# Helical minibinder variants on the aromatic face of CspA

A lone tryptophan sits on the β-sheet of the bacterial cold shock-like protein CspA, beside a cluster of phenylalanines bordered by lysine-bearing loops. This surface was the target for a 94-residue helical minibinder. Nothing here was measured: every structure and every effect on binding is a computed prediction.

Target sequence: MATGTVKWFNNSKGFGFITPDGGGEDLFAHFSSITMDGYKTLREEQRVSFDIVDGPKGKQAANIKEA

Starting binder: SYEEAVMTALVSFARLEALVDKDEKKYSKDFLDGLDDWGDVFDELDKRNLKAARRYFRKLKRDFKRYFREENIPKKVIDQYKKLAKDLEKVLNQ

Co-folded model of the target and the binder:
């Protein structure tokens, strides 16, 4: 489990990027990986926790929750 | 699988948008509007309407080929576009 900050998220298209606290490249985030109850959306500058998993184009965020 | 191939293309699209967004003022309105229109391909892929998705894909490829010829588009952006196009070919040329 890691933490980071939402860089941006396009609610219409359902994707964006998270900047991980530990450094490295920004992580792709898709709305289907958001596990909070209610709205599956993220806001710019929102603090989140997540798992880093392997995706088809490299590492991405999974199990994304508000921190 | 179909869902995995579409997701691969979507990541490539998201990365292209991120590159362009870093210096949005550098690009023409036609280019920026065209970039947003790639969303139509993904909308039709979500509906499994491959005929419509292919139609949008062909049109947008022609438009972007023209932009690359006529406008000063950074190589980094062109290279990321090529990844998007390659990923979408895998979905649409089944």

The starting binder laid helix 1 across the sheet. Its Met7, Leu10, Val11, Phe13 and Ala14 together covered target Phe15, Phe17, Phe28 and His30, while its Thr8 rested against target Pro56 and Lys57. At the edges, binder Glu17 and Asp36 formed salt bridges with target Lys13, and binder Arg15 and Asp87 held target Lys57. Each mutation was made in the best design so far, called the parent sequence, and compared with it.

## Trial 1: R15D

Computed binding went down with R15D in helix 1. Binder Arg15 had hydrogen-bonded to the backbone of target Lys57, and the variant could not be placed reliably. Aspartate is much shorter and lacks arginine's donor groups, so it probably could not keep that bond.

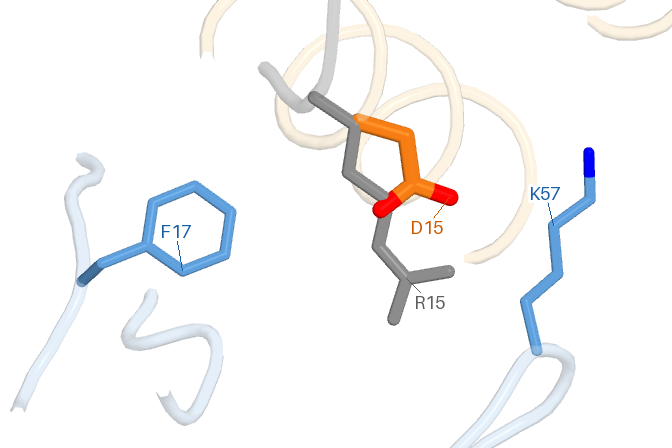
R15D near target Phe17 and Lys57, with the old side chain in gray, the new one in orange and target residues in blue. These views use one predicted model apiece and draw its polar contacts as dashes; some don't hold up in repeat predictions, and the text doesn't count them.

## Trial 2: S12R

S12R, also in helix 1, lowered computed binding. Binder Ser12 had only grazed target Lys57. No dependable pose emerged, but a bulky cation beside that lysine could plausibly bring both crowding and repulsion.

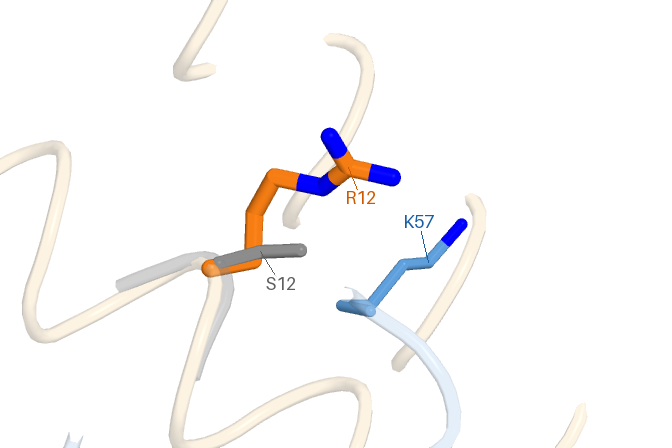
S12R beside target Lys57.

## Trial 3: M7Y

With M7Y, computed binding fell. Binder Met7, early in helix 1, had lain against target Phe28 and His30. The variant's placement was uncertain; perhaps a rigid ring could not follow that surface as flexible methionine did.

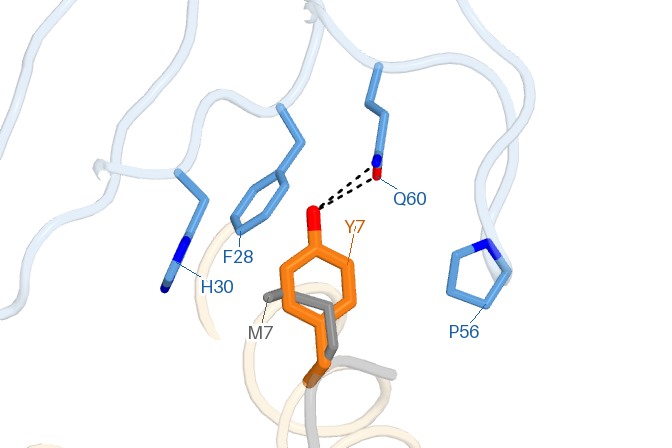
M7Y among target Phe28, His30, Pro56 and Gln60.

## Trial 4: R15N

R15N sent computed binding down and left no trustworthy model of the complex. Asparagine is neutral and can donate hydrogen bonds, which suggests that binder Arg15 also depended on its length to reach the backbone of target Lys57.

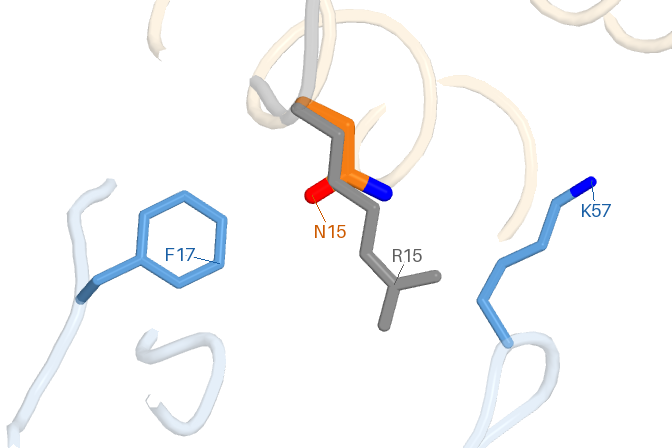
R15N with target Phe17 and Lys57.

## Trial 5: D87S

In helix 4, D87S reduced computed binding. Binder Asp87 had formed a salt bridge with target Lys57, which a neutral hydroxyl cannot reproduce. That loss was the likely cost, although the new pose was unresolved.

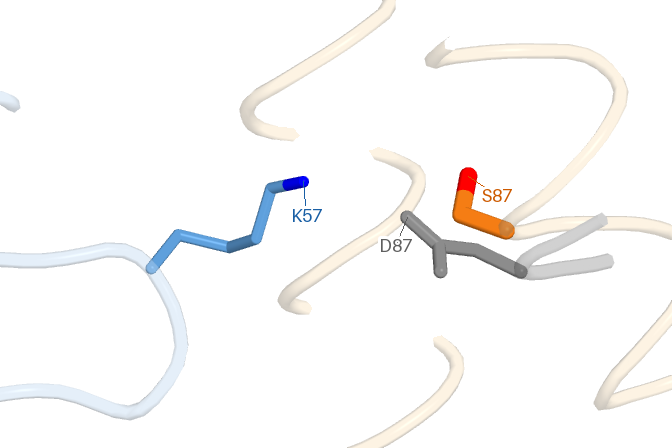
D87S near target Lys57.

## Trial 6: M7S

Computed binding dropped after M7S, and the binder had no well-defined position. Serine was probably too small and polar to replace methionine against target Phe28 and His30. Together with the tyrosine result, this pointed to a preference for a long, pliable, nonpolar side chain.

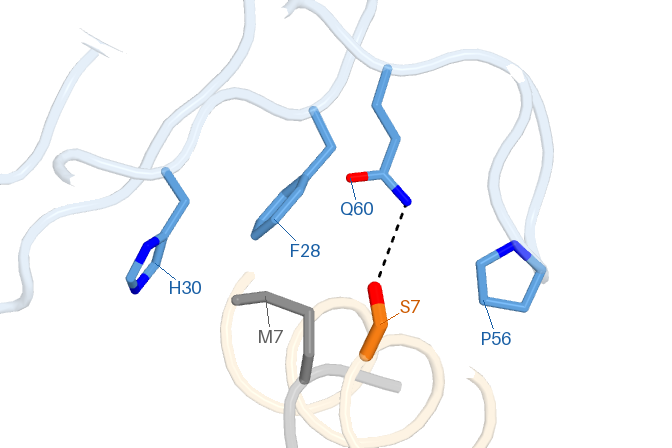
M7S with target Phe28, His30, Pro56 and Gln60.

## Trial 7: D87G

D87G took computed binding down. Glycine removed the carboxylate that had paired with target Lys57 and may also have loosened helix 4. The prediction was too uncertain to show new contacts.

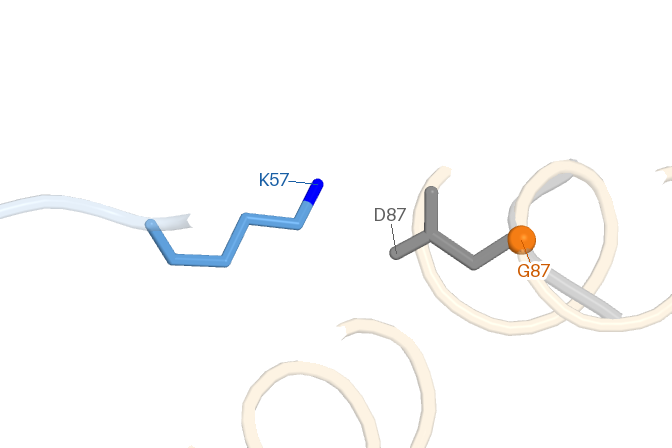
D87G near target Lys57, with the variant laid onto the earlier design's pose.

## Trial 8: D87A

Computed binding also went down with D87A, again without a reliable pose. Alanine favors helices, so the missing charge opposite target Lys57 explained the results at this position better than helix flexibility did.

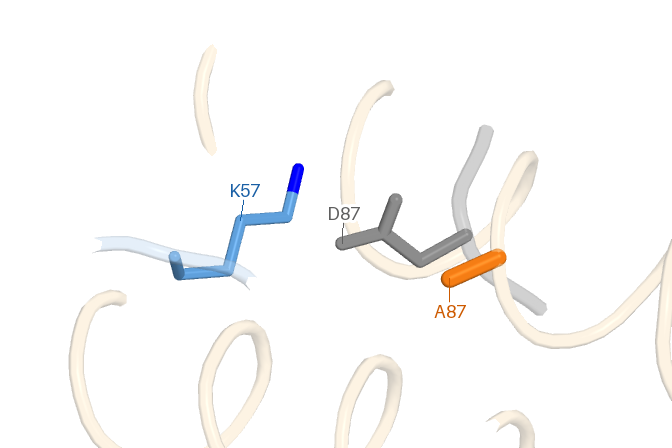
D87A beside target Lys57.

## Trial 9: D87W

D87W lowered computed binding and gave no convincing arrangement of the complex. A large ring apparently did not make up for the salt bridge to target Lys57 either. The starting design remained the parent sequence.

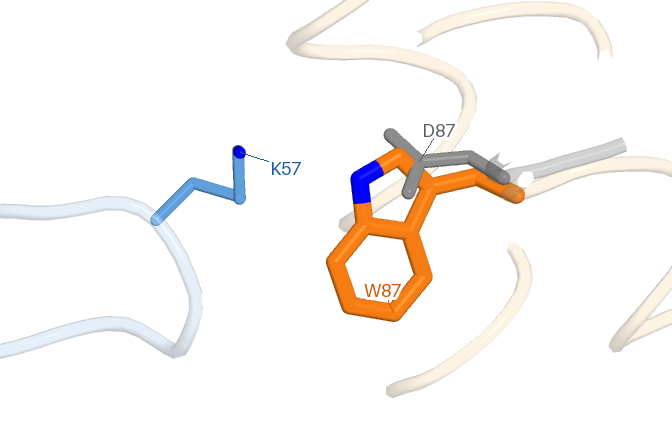
D87W with target Lys57.

## Trial 10: A18L

Computed binding went up with A18L in helix 1. Binder Ala18 had scarcely reached target Trp8 and Phe17, whereas leucine packed against both, presumably burying more of their aromatic surface.

Contacts also appeared along the helix: binder Met7 met target Pro56, binder Ser12 hydrogen-bonded to target Lys57, and binder Arg15 leaned on target Phe17. The whole helix seemed better seated, and A18L was carried forward.

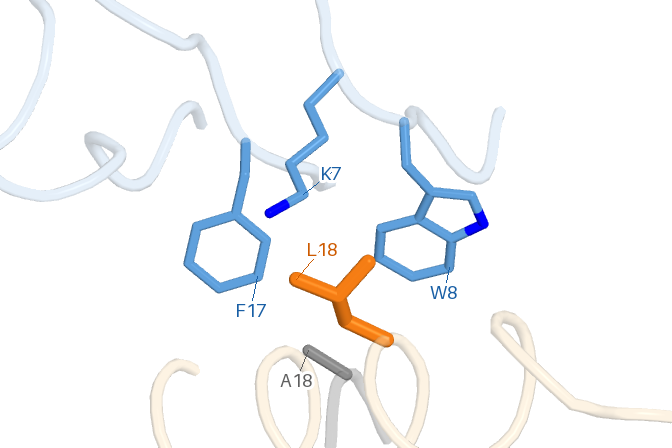
A18L among target Lys7, Trp8 and Phe17.

## Trial 11: T8D

T8D brought computed binding down. Like the threonine it replaced in helix 1, aspartate rested against target Lys57, but it formed no salt bridge, and binder Met7 lost contact with target Pro56. The carboxylate may have given up water without gaining a well-placed partner.

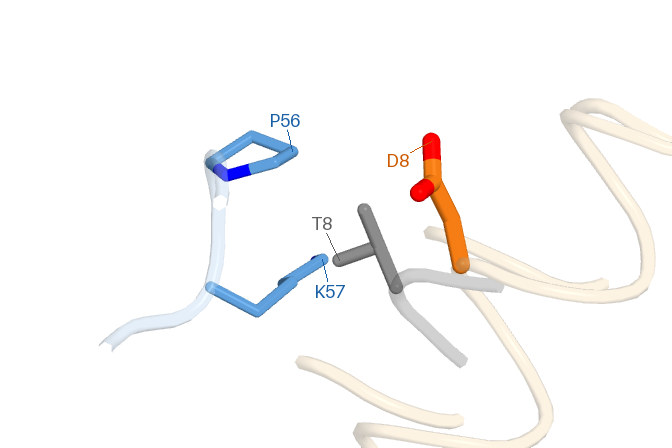
T8D near target Pro56 and Lys57.

## Trial 12: L18V

With L18V, computed binding fell sharply. Binder Leu18 had covered target Trp8 and Phe17, and the valine variant had no credible pose. Valine is hydrophobic too, but being shorter it probably could not span those rings.

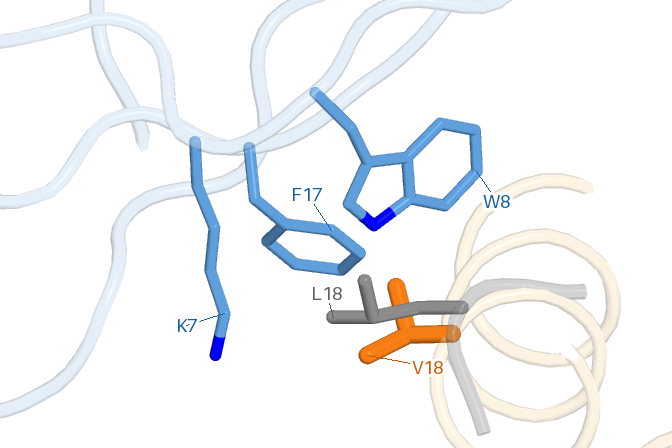
L18V with target Lys7, Trp8 and Phe17.

## Trial 13: F13L

F13L in helix 1 raised computed binding. Leucine kept phenylalanine's contacts with target Lys13 and Phe15, and binder Asp36 gained a backbone hydrogen bond with that lysine. The smaller side chain may have let helix 2 settle against the target loop. The parent sequence now carried F13L and A18L.

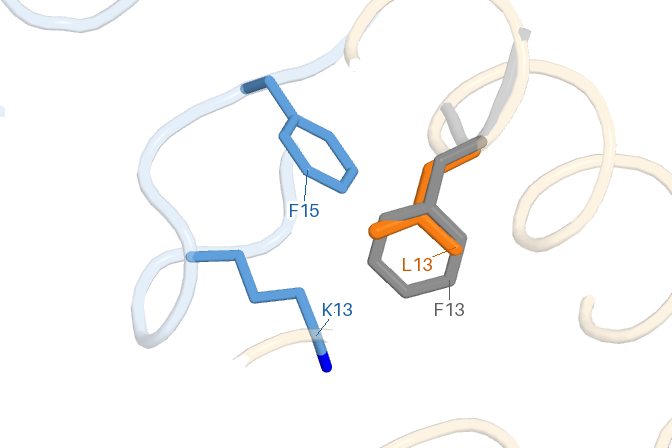
F13L beside target Lys13 and Phe15.

## Trial 14: L35F

Computed binding declined with L35F in helix 2. Binder Leu35 had only brushed target Lys13, and Phe35 made a backbone hydrogen bond to it. However, binder Asp36 lost its own backbone bond to that lysine, while binder Met7 and Arg15 came away from target Pro56 and Phe17, respectively. The larger ring may have shifted the helices at a net cost.

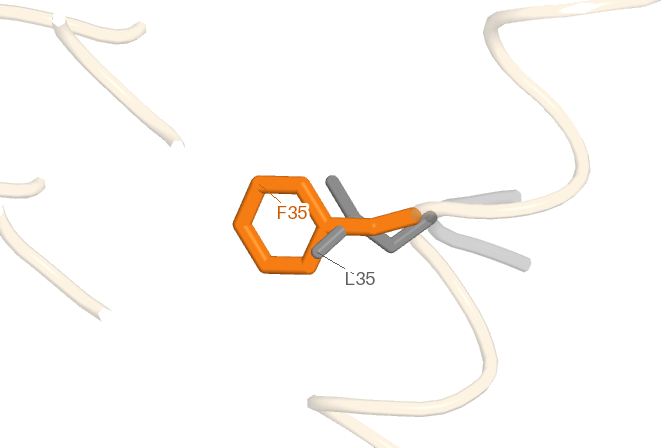
L35F, with no target residue close enough to be drawn.

## Trial 15: L18I

L18I drove computed binding far down. Leucine's packing against target Trp8 and Phe17 gave way to an uncertain pose. Isoleucine matches leucine in size but, like valine, branches at the β-carbon, so side-chain shape seemed to matter beyond hydrophobic bulk.

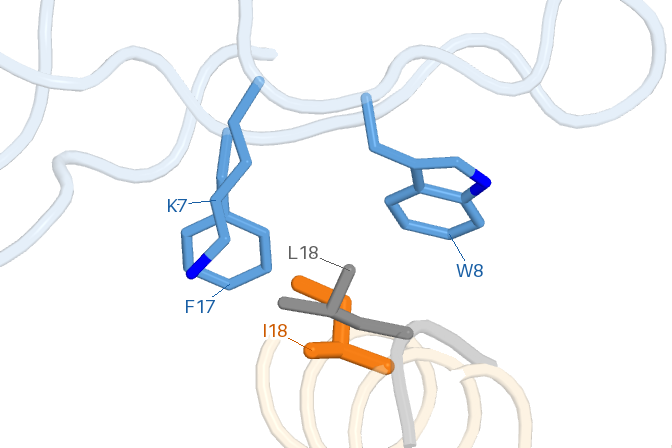
L18I near target Lys7, Trp8 and Phe17.

## Trial 16: R15V

Computed binding went down steeply with R15V. Despite lying near the like charge of target Lys57, binder Arg15 had bonded to its backbone and packed against target Phe17. Valine lost the bond and hardly reached the ring.

Binder Met7 also left target Pro56, and binder Glu17 lost both its packing against target Trp8 and its hydrogen bond to target Asn10. The long arginine probably helped position the entire helix.

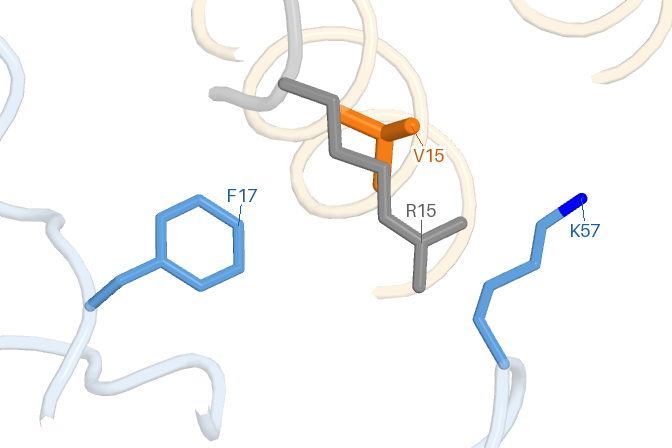
R15V beside target Phe17 and Lys57.

## Trial 17: T8A

T8A produced a large rise in computed binding. In the parent sequence, binder Thr8 had packed only against target Lys57, whereas alanine met target Pro56 as well. A small methyl group may have allowed a closer approach to that loop, and alanine's preference for helices could also have helped. The mutation was kept.

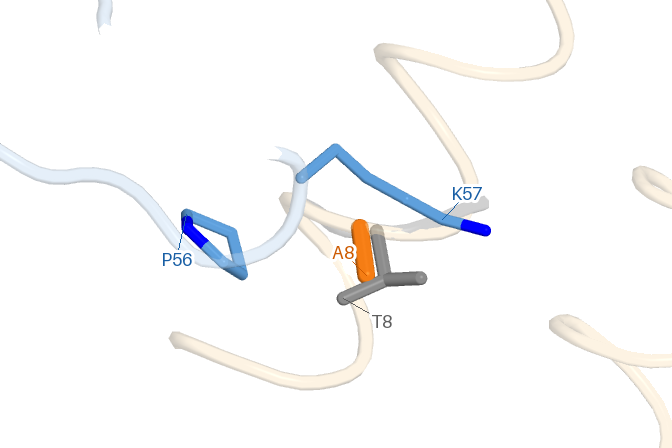
T8A with target Pro56 and Lys57.

## The best design

The highest-ranked variant combined T8A, F13L and A18L, and its computed binding was far above that of the start.

Final binder: SYEEAVMAALVSLARLELLVDKDEKKYSKDFLDGLDDWGDVFDELDKRNLKAARRYFRKLKRDFKRYFREENIPKKVIDQYKKLAKDLEKVLNQ

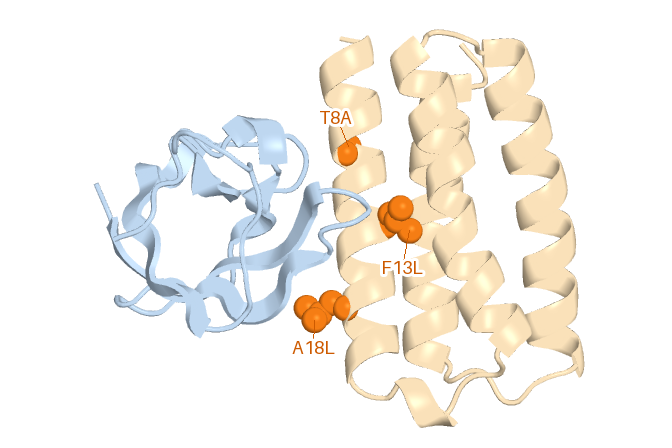
The final complex, with the target in pale blue, the binder in pale orange and side chains that differ from the start as orange spheres.

## What CspA wants from a binder

The predictions favor a helix that covers the aromatic sheet with aliphatic side chains. Binder Met7, Leu10, Val11 and Ala14 lie over target Phe15, Phe17 and Phe28. Binder position 18 prefers leucine against target Trp8 and Phe17, position 13 prefers leucine to phenylalanine, and position 8 does best with a small alanine against target Pro56 and Lys57.

Around this core, the models favor polar partners for the loop lysines: binder Glu17 and Asp36 for target Lys13, binder Asp87 for the charge of target Lys57, and the long binder Arg15 for its backbone.

On the binder, the predictions disfavor β-branched residues at position 18, shorter side chains at 15 and loss of the acid at 87. They also argue against tyrosine or serine at 7, arginine at 12, phenylalanine at 35 and aspartate at 8, where a neighboring target lysine was not enough to make an acid useful.